# A nanobody against the helices of phosphoglucosamine mutase

The starting design was a 125-residue nanobody set against a largely helical face of phosphoglucosamine mutase from Thermosulfurimonas dismutans. All structures and binding effects described here came from computation, not measurement.

Target, possibly a single domain of the enzyme: MSVPQVLKNVKVKVKKPLDEIEGLSEKVRSIKEMLGDKGRILVRPSGTEPKYRVMVEGEDRGFIEELAEEVADFIKQRLC

Starting nanobody: QVQLVETGGGLVQAGGSLRLSCAASGRTSNIVVMAWFRQAPGTEREFVALILRRGYTRYADSVKGRFVISRDNDKNMAYLQMNSLKSEDTAIYYCGARLLDDTNFDVDNRFIAYWGQGTQVTVSS

In silico complex, binder last:
């Protein structure tokens, strides 16, 4: 019953609340649309470390891997 | 703003091959998806194949095993190698693209936001 899941840990220089990362919410919405009803994306900060966790799940591992990497790279561009 | 131009269409006999090219220009660095769709007279535009920036591909069942999509990120090109062509492959073939942060997209066509003008492929028996 499990679906494939990809998890990326993104180290950053400065940690911000998610709603203060310019453009992130639009990016996440775009990814949700590409995933459709059968996939999920979650972006969460780590509790104590300056990093973010990006989780993407869906039926196609190759597809979700590419999407996870796109979001991870976006976060790096904004916060590194 | 991305512009897409297709080339390589034409007339070919059934069983033959064609290679379509799509050249992207403009703000090409953000293109995450390049795709081919097709439309025959009296039908809706139909998905053919897509390719993501890092090489992930997906194909419509009707072309799987016969068509191969590829892309050259440095040249901002996508290609569709069409083999073992059948009369039902006759259509106008459109190149499409989606940027990572694109907000102007077509939900019914796998969220493609930019389209080329199309190139005619005609397969004769």
């Amino acid at each position: 019953m499990s679906v494939p899941q990809v998890l990326k840990n993104v180290k950053v220089k400065v940690k911000k609340p998610l709603d203060e990362i310019e453009g992130l919410s639009e990016k996440v919405r775009s990814i949700k649309e590409m995933l459709g009803d059968k996939g999920r994306i979650l972006v969460r900060p780590s509790g104590t470390e300056p990093k973010y966790r990006v989780m993407v799940e869906g039926e196609d591992r190759g597809f979700i891997e590419e999407l996870a990497e796109e979001v991870a790279d976006f976060i790096k561009q904004r916060l590194c | 703003q991305v512009q897409l131009v297709e080339t390589g269409g034409g007339l070919v006999q059934a069983g033959g091959s064609l290679r379509l090219s799509c050249a992207a220009s403009g703000r090409t660095s953000n293109i995450v998806v390049m795709a081919w769709f097709r439309q025959a007279p009296g039908t809706e535009r139909e998905f053919v194949a897509l390719i993501l920036r890092r090489g992930y591909t997906r194909y419509a069942d009707s072309v799987k095993g016969r068509f191969v999509i590829s892309r050259d990120n440095d040249k901002n090109m996508a290609y569709l190698q069409m083999n073992s062509l059948k009369s039902e492959d006759t259509a106008i073939y459109y190149c499409g693209a989606r940027l990572l942060d694109d907000t102007n997209f077509d939900v019914d066509n796998r969220f493609i936001a930019y389209w080329g003008q199309g190139t005619q492929v005609t397969v004769s028996s």

Residues are numbered sequentially along each chain, not by an antibody scheme. In the binder's CDR2, Leu52 and Tyr56 lay against target Phe63 and Glu66, while Arg53, Arg54 and Arg58 paired with nearby acidic residues. CDR3 covered the target helix carrying Lys27 to Met34, and Val32 of CDR1 met target Glu70.

## The CDR2 arginines and the middle of CDR3

In round 1, the predicted affinity of the R54Y+R58I variant declined against the template, meaning the best design so far. Binder Arg54 had formed salt bridges with target Glu70 and Asp73, and Arg58 with target Asp60. The variant could not be placed reliably. Removing positive charges from an acidic surface was a likely cause, though neither mutation was isolated.

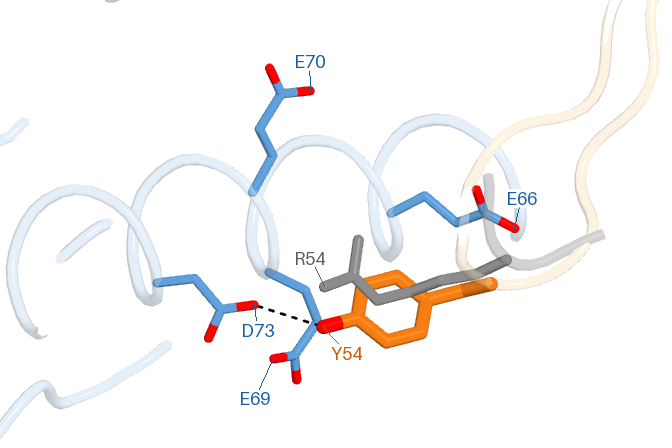
R54Y near target Glu66, Glu69, Glu70 and Asp73, with the old side chain gray, the new one orange and target residues blue. Here and below, any dashes link polar atoms that lie close in one sampled model; the text follows the consensus of the predictions, so the two can differ.

In round 2, the modelled interaction of D102L kept about the template's strength. Aspartate and leucine alike only grazed target Ser30, so this CDR3 side chain apparently had little to gain or lose. The template was retained.

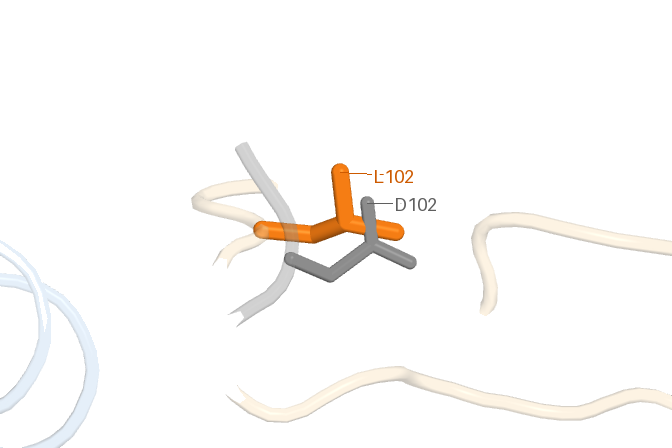
D102L, with no target residue close enough to draw.

Round 3 introduced L100P, and the predicted hold was about the same. Binder Leu100 had rested against target Lys27, Ile31 and Glu70, with a backbone hydrogen bond to Ser30. Proline made a backbone hydrogen bond to Lys27 instead. The binder shifted, trading its CDR2 salt bridges with target Glu70 for one with Glu69, so gains may have offset losses. The mutation was not kept.

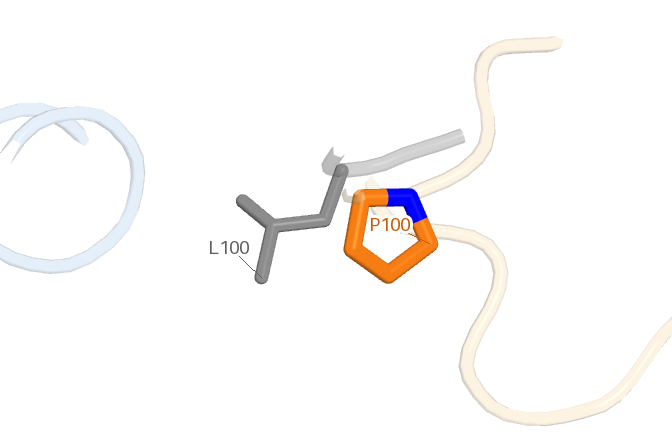
L100P, with the old binder laid onto the new pose.

## Around target Phe63 and the flanking binder loops

In round 4, the computed grip of L52T+Y56R loosened. Both original CDR2 residues had touched target Phe63 and Glu66, and Tyr56 had also hydrogen-bonded to target Asp60. No dependable binding arrangement emerged, perhaps because the more polar pair covered the aromatic ring poorly.

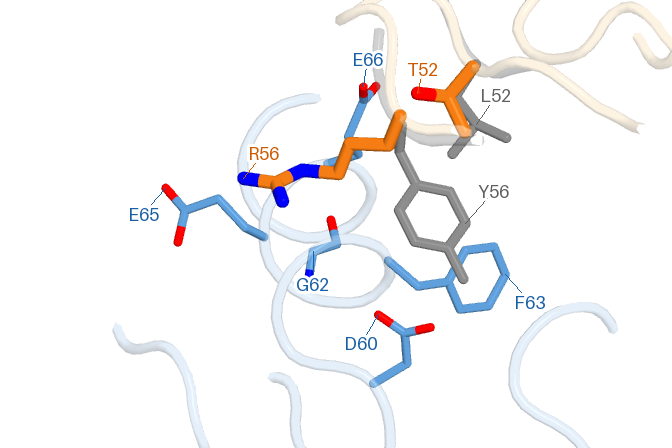
L52T+Y56R laid onto the earlier pose, with target Asp60, Gly62, Phe63 and Glu66.

For L52K in round 5, predicted affinity declined. The binder's placement again became uncertain, this time from changing position 52 alone. Leucine had offered target Phe63 a nonpolar surface, and partly burying a charge there probably cost more than nearby Glu66 could repay.

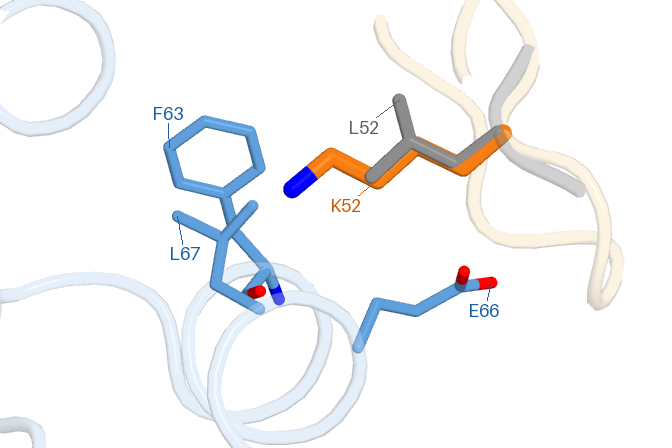
L52K laid onto the earlier pose, with target Phe63, Glu66 and Leu67.

In round 6, the N30S interaction was predicted to roughly match the template's. Neither side chain at this CDR1 position touched the target consistently, and asparagine stayed.

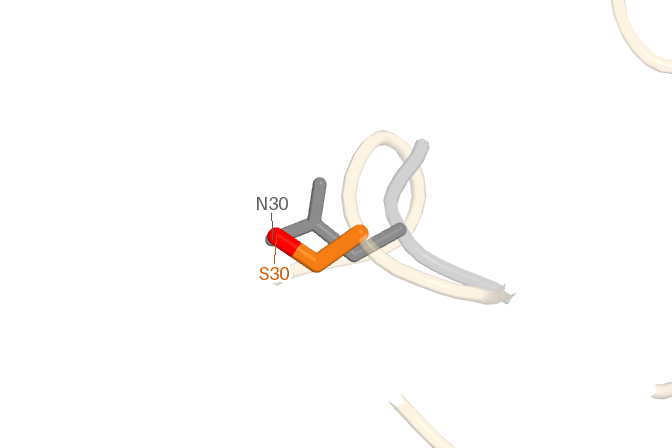
N30S, with no target residue close enough to draw.

Round 7 brought Y56S+D101F, and the modelled hold became far tighter. Binder Ser56 gave up tyrosine's bond to target Asp60 but stayed against Phe63, hydrogen-bonding to Glu66 and the Gly62 backbone. Binder position 101 exchanged a salt bridge with target Lys27 for contact with Phe74 and Gln77.

The nanobody shifted, losing the CDR2 salt bridges to target Glu70. Its Val33 and Leu50 now reached target Met34, and Leu50 also met target Phe63. A smaller residue at 56 may have allowed this seating, but this round could not divide the credit. The variant became the template.

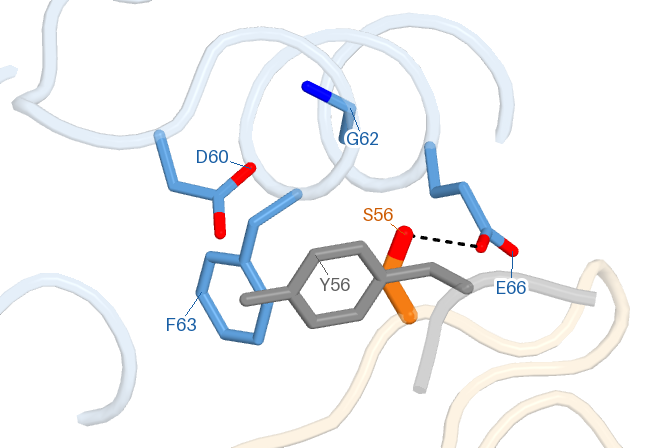
Y56S with target Asp60, Gly62, Phe63 and Glu66.

In round 8, the predicted grip of R58K tightened. Lysine, like arginine in this template, hydrogen-bonded to the backbone of target Met34 and lay against Phe63, so the contacts did not explain the gain. Lys58 was carried forward.

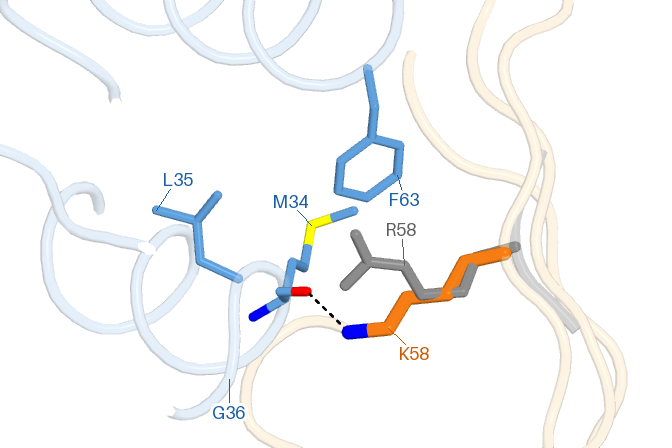
R58K with target Met34, Leu35, Gly36 and Phe63.

## The CDR2 turn around target Glu66

For R53S+S56Y in round 9, computed affinity declined sharply. Binder Arg53 had paired with target Glu69 and Asp73, while Ser56 had bonded to target Glu66 and the backbone of Gly62 and Phe63. The variant found no convincing position. Lost charge, restored bulk or both could have been responsible.

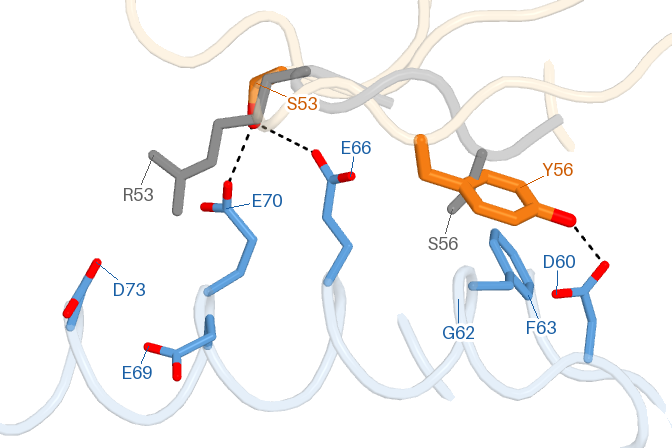
R53S+S56Y with target Gly62, Phe63, Glu66, Glu69 and Asp73.

In round 10, the modelled interaction of R54S lost strength. Serine kept the backbone hydrogen bond to target Glu66 and added another bond to it, but arginine's salt bridge with Glu69 disappeared. Binder Arg53 also lost its bridge to target Asp73. A neutral hydrogen bond seemed a poor substitute for positive charge beside this acidic helix.

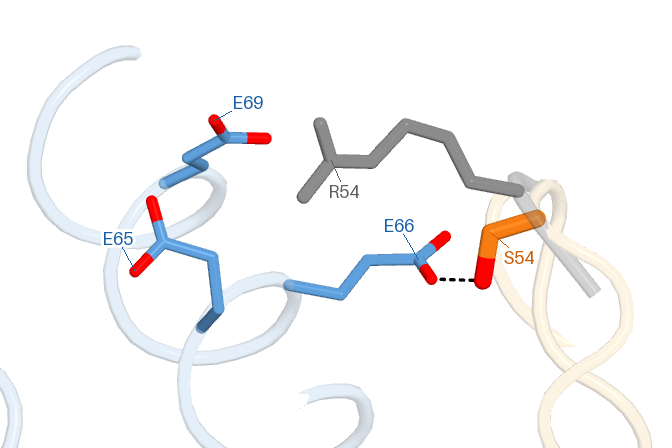
R54S with target Glu65, Glu66 and Glu69.

Round 11 introduced S56L, and the predicted hold became far looser. Serine had nestled against target Gly62, Phe63 and Glu66, whereas the leucine variant could not be seated with confidence. Leucine is larger and has no hydroxyl, which suggested that this spot suited a small hydrogen-bonding residue.

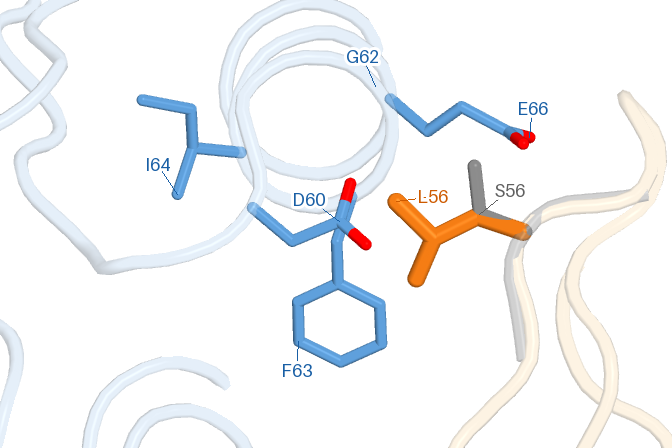
S56L laid onto the earlier pose, with target Gly62, Phe63 and Glu66.

## CDR3 and its neighbours across the target helices

In round 12, the computed grip of F101D tightened. Phenylalanine had leaned on target Gln77, while the restored aspartate only skirted Phe74, Gln77 and Arg78, and binder Leu100 gained contact with target Phe74. Aspartate may have suited an exposed edge near a positive charge. The reversion joined the template and pointed to Y56S as the source of the gain in round 7.

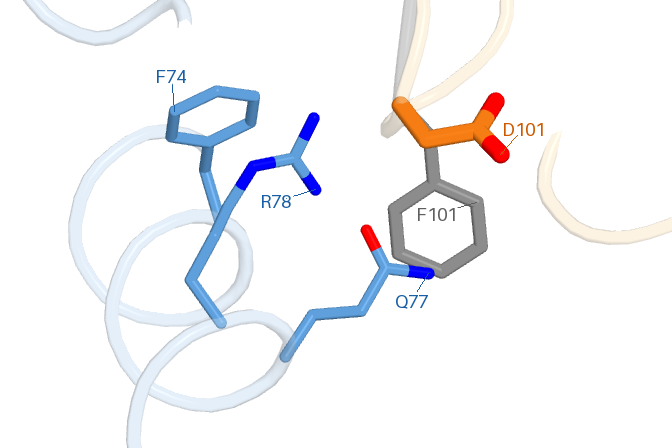
F101D with target Phe74, Gln77 and Arg78.

For N104I in round 13, predicted affinity held about steady. Neither residue made lasting contact with the target, and the template was unchanged.

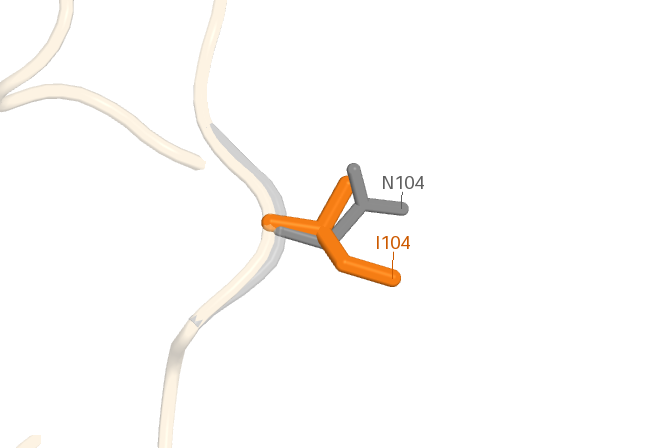
N104I, with no target residue close enough to draw.

In round 14, the modelled interaction of R54K+R98L lost much of its strength. Binder Lys54 preserved arginine's contacts with target Glu66 and Glu69. Binder Arg98, although close to the positive target Lys27, had formed a salt bridge with Glu70, and leucine merely brushed that area. The binder shifted and lost backbone hydrogen bonds to target Glu66 and Lys27. R98L was the likelier cause, though it was not tested alone.

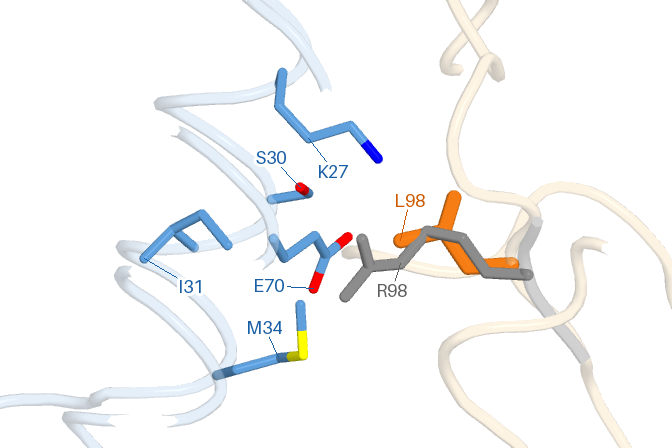
R98L with target Lys27, Ser30, Ile31, Met34 and Glu70.

## Around target Met34 and Glu70

In round 15, the predicted grip of V33Y+R53K loosened greatly. Binder Val33 had touched target Met34, and Arg53 had paired with target Asp73. No reliable placement remained. Tyrosine may have crowded the methionine, or lysine may have lacked arginine's reach.

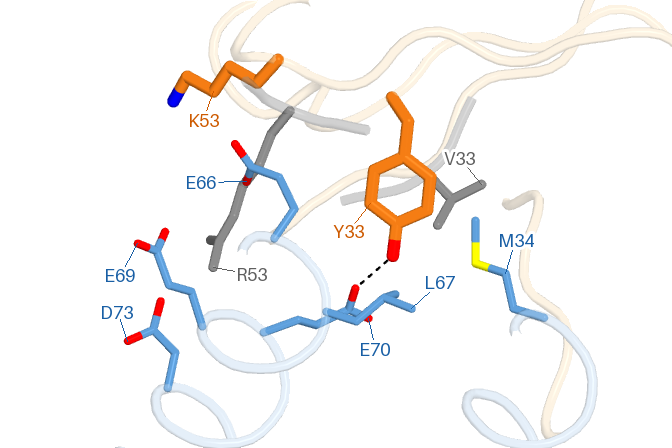
V33Y+R53K with target Met34, Glu66, Glu70 and Asp73.

For V32T+R54K+N104I in round 16, computed affinity improved. Binder Thr32 kept valine's contact with target Glu70 and added a hydrogen bond to it. In the rest of the binder, Lys54 matched arginine's contacts, Ile104 made no stable contact, and Phe111 gained one with target Ser30. Threonine, similar in shape to valine but bearing a hydroxyl, offered a plausible though unproven explanation. All three mutations entered the template.

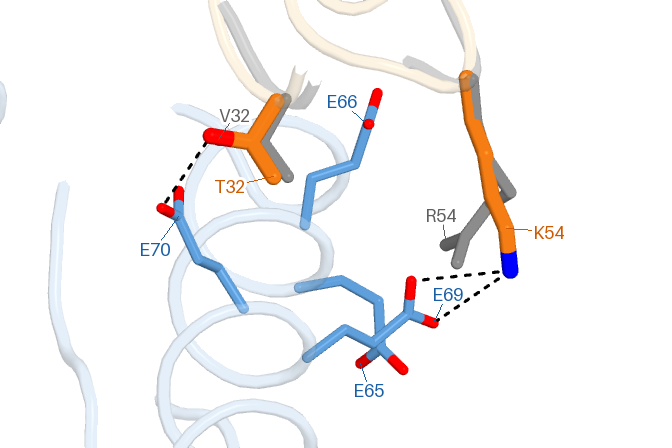
V32T+R54K with target Glu65, Glu66, Glu69 and Glu70.

In round 17, the predicted interaction of L50I+D101E+D102E lost strength. Binder Leu50 had spanned target Met34 and Phe63, but isoleucine reached only Phe63. Both glutamates reproduced the aspartates' contacts. Binder Arg110 gained backbone hydrogen bonds to target Ser30 and Glu33, while binder Phe111 lost its contact with that serine. Poorer nonpolar packing may have outweighed the new bonds, and the variant was dropped.

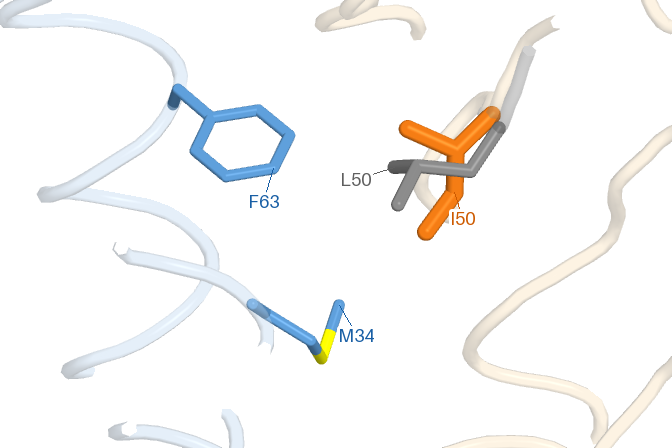
L50I with target Met34 and Phe63.

## The whole interface

The best design came from round 16. It carried V32T+R54K+Y56S+R58K+N104I and was predicted to bind far better than the start, with a confidently modelled interface.

Final nanobody: QVQLVETGGGLVQAGGSLRLSCAASGRTSNITVMAWFRQAPGTEREFVALILRKGSTKYADSVKGRFVISRDNDKNMAYLQMNSLKSEDTAIYYCGARLLDDTIFDVDNRFIAYWGQGTQVTVSS

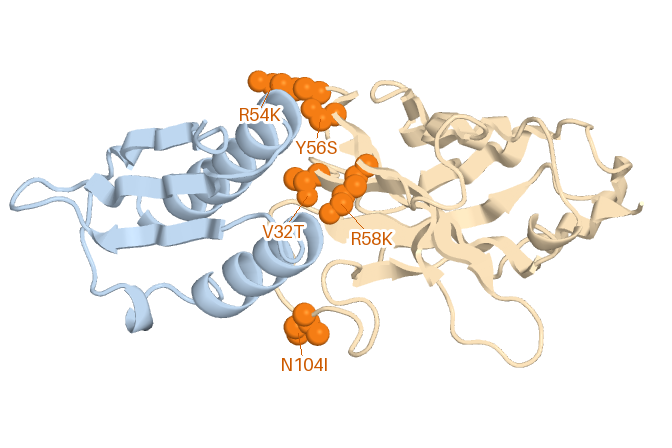
The final complex, with the target pale blue, the binder pale orange and side chains that differ from the start as orange spheres.

The predictions favored a binder whose CDR2 residues 53 to 56 held target Glu66 through backbone hydrogen bonds, with a small, polar serine at 56. Nonpolar binder residues Val33, Leu50 and Leu52 covered the patch formed by target Met34, Phe63 and Leu67, and lysine was preferred to arginine at binder position 58. Positive side chains at binder positions 53, 54 and 98 answered target Asp73, Glu69 and Glu70, respectively, with binder Thr32 also bonding to that last glutamate. In CDR3, Leu100 and Phe111 supplied further packing, and aspartate did better than phenylalanine at 101.

Single mutations argued against lysine at binder position 52, loss of charge at 54 and a larger nonpolar residue at 56. Less certainly, because the mutations came in combination, the predictions also discouraged enlarging Val33 or replacing Leu50, Arg53 or Arg98.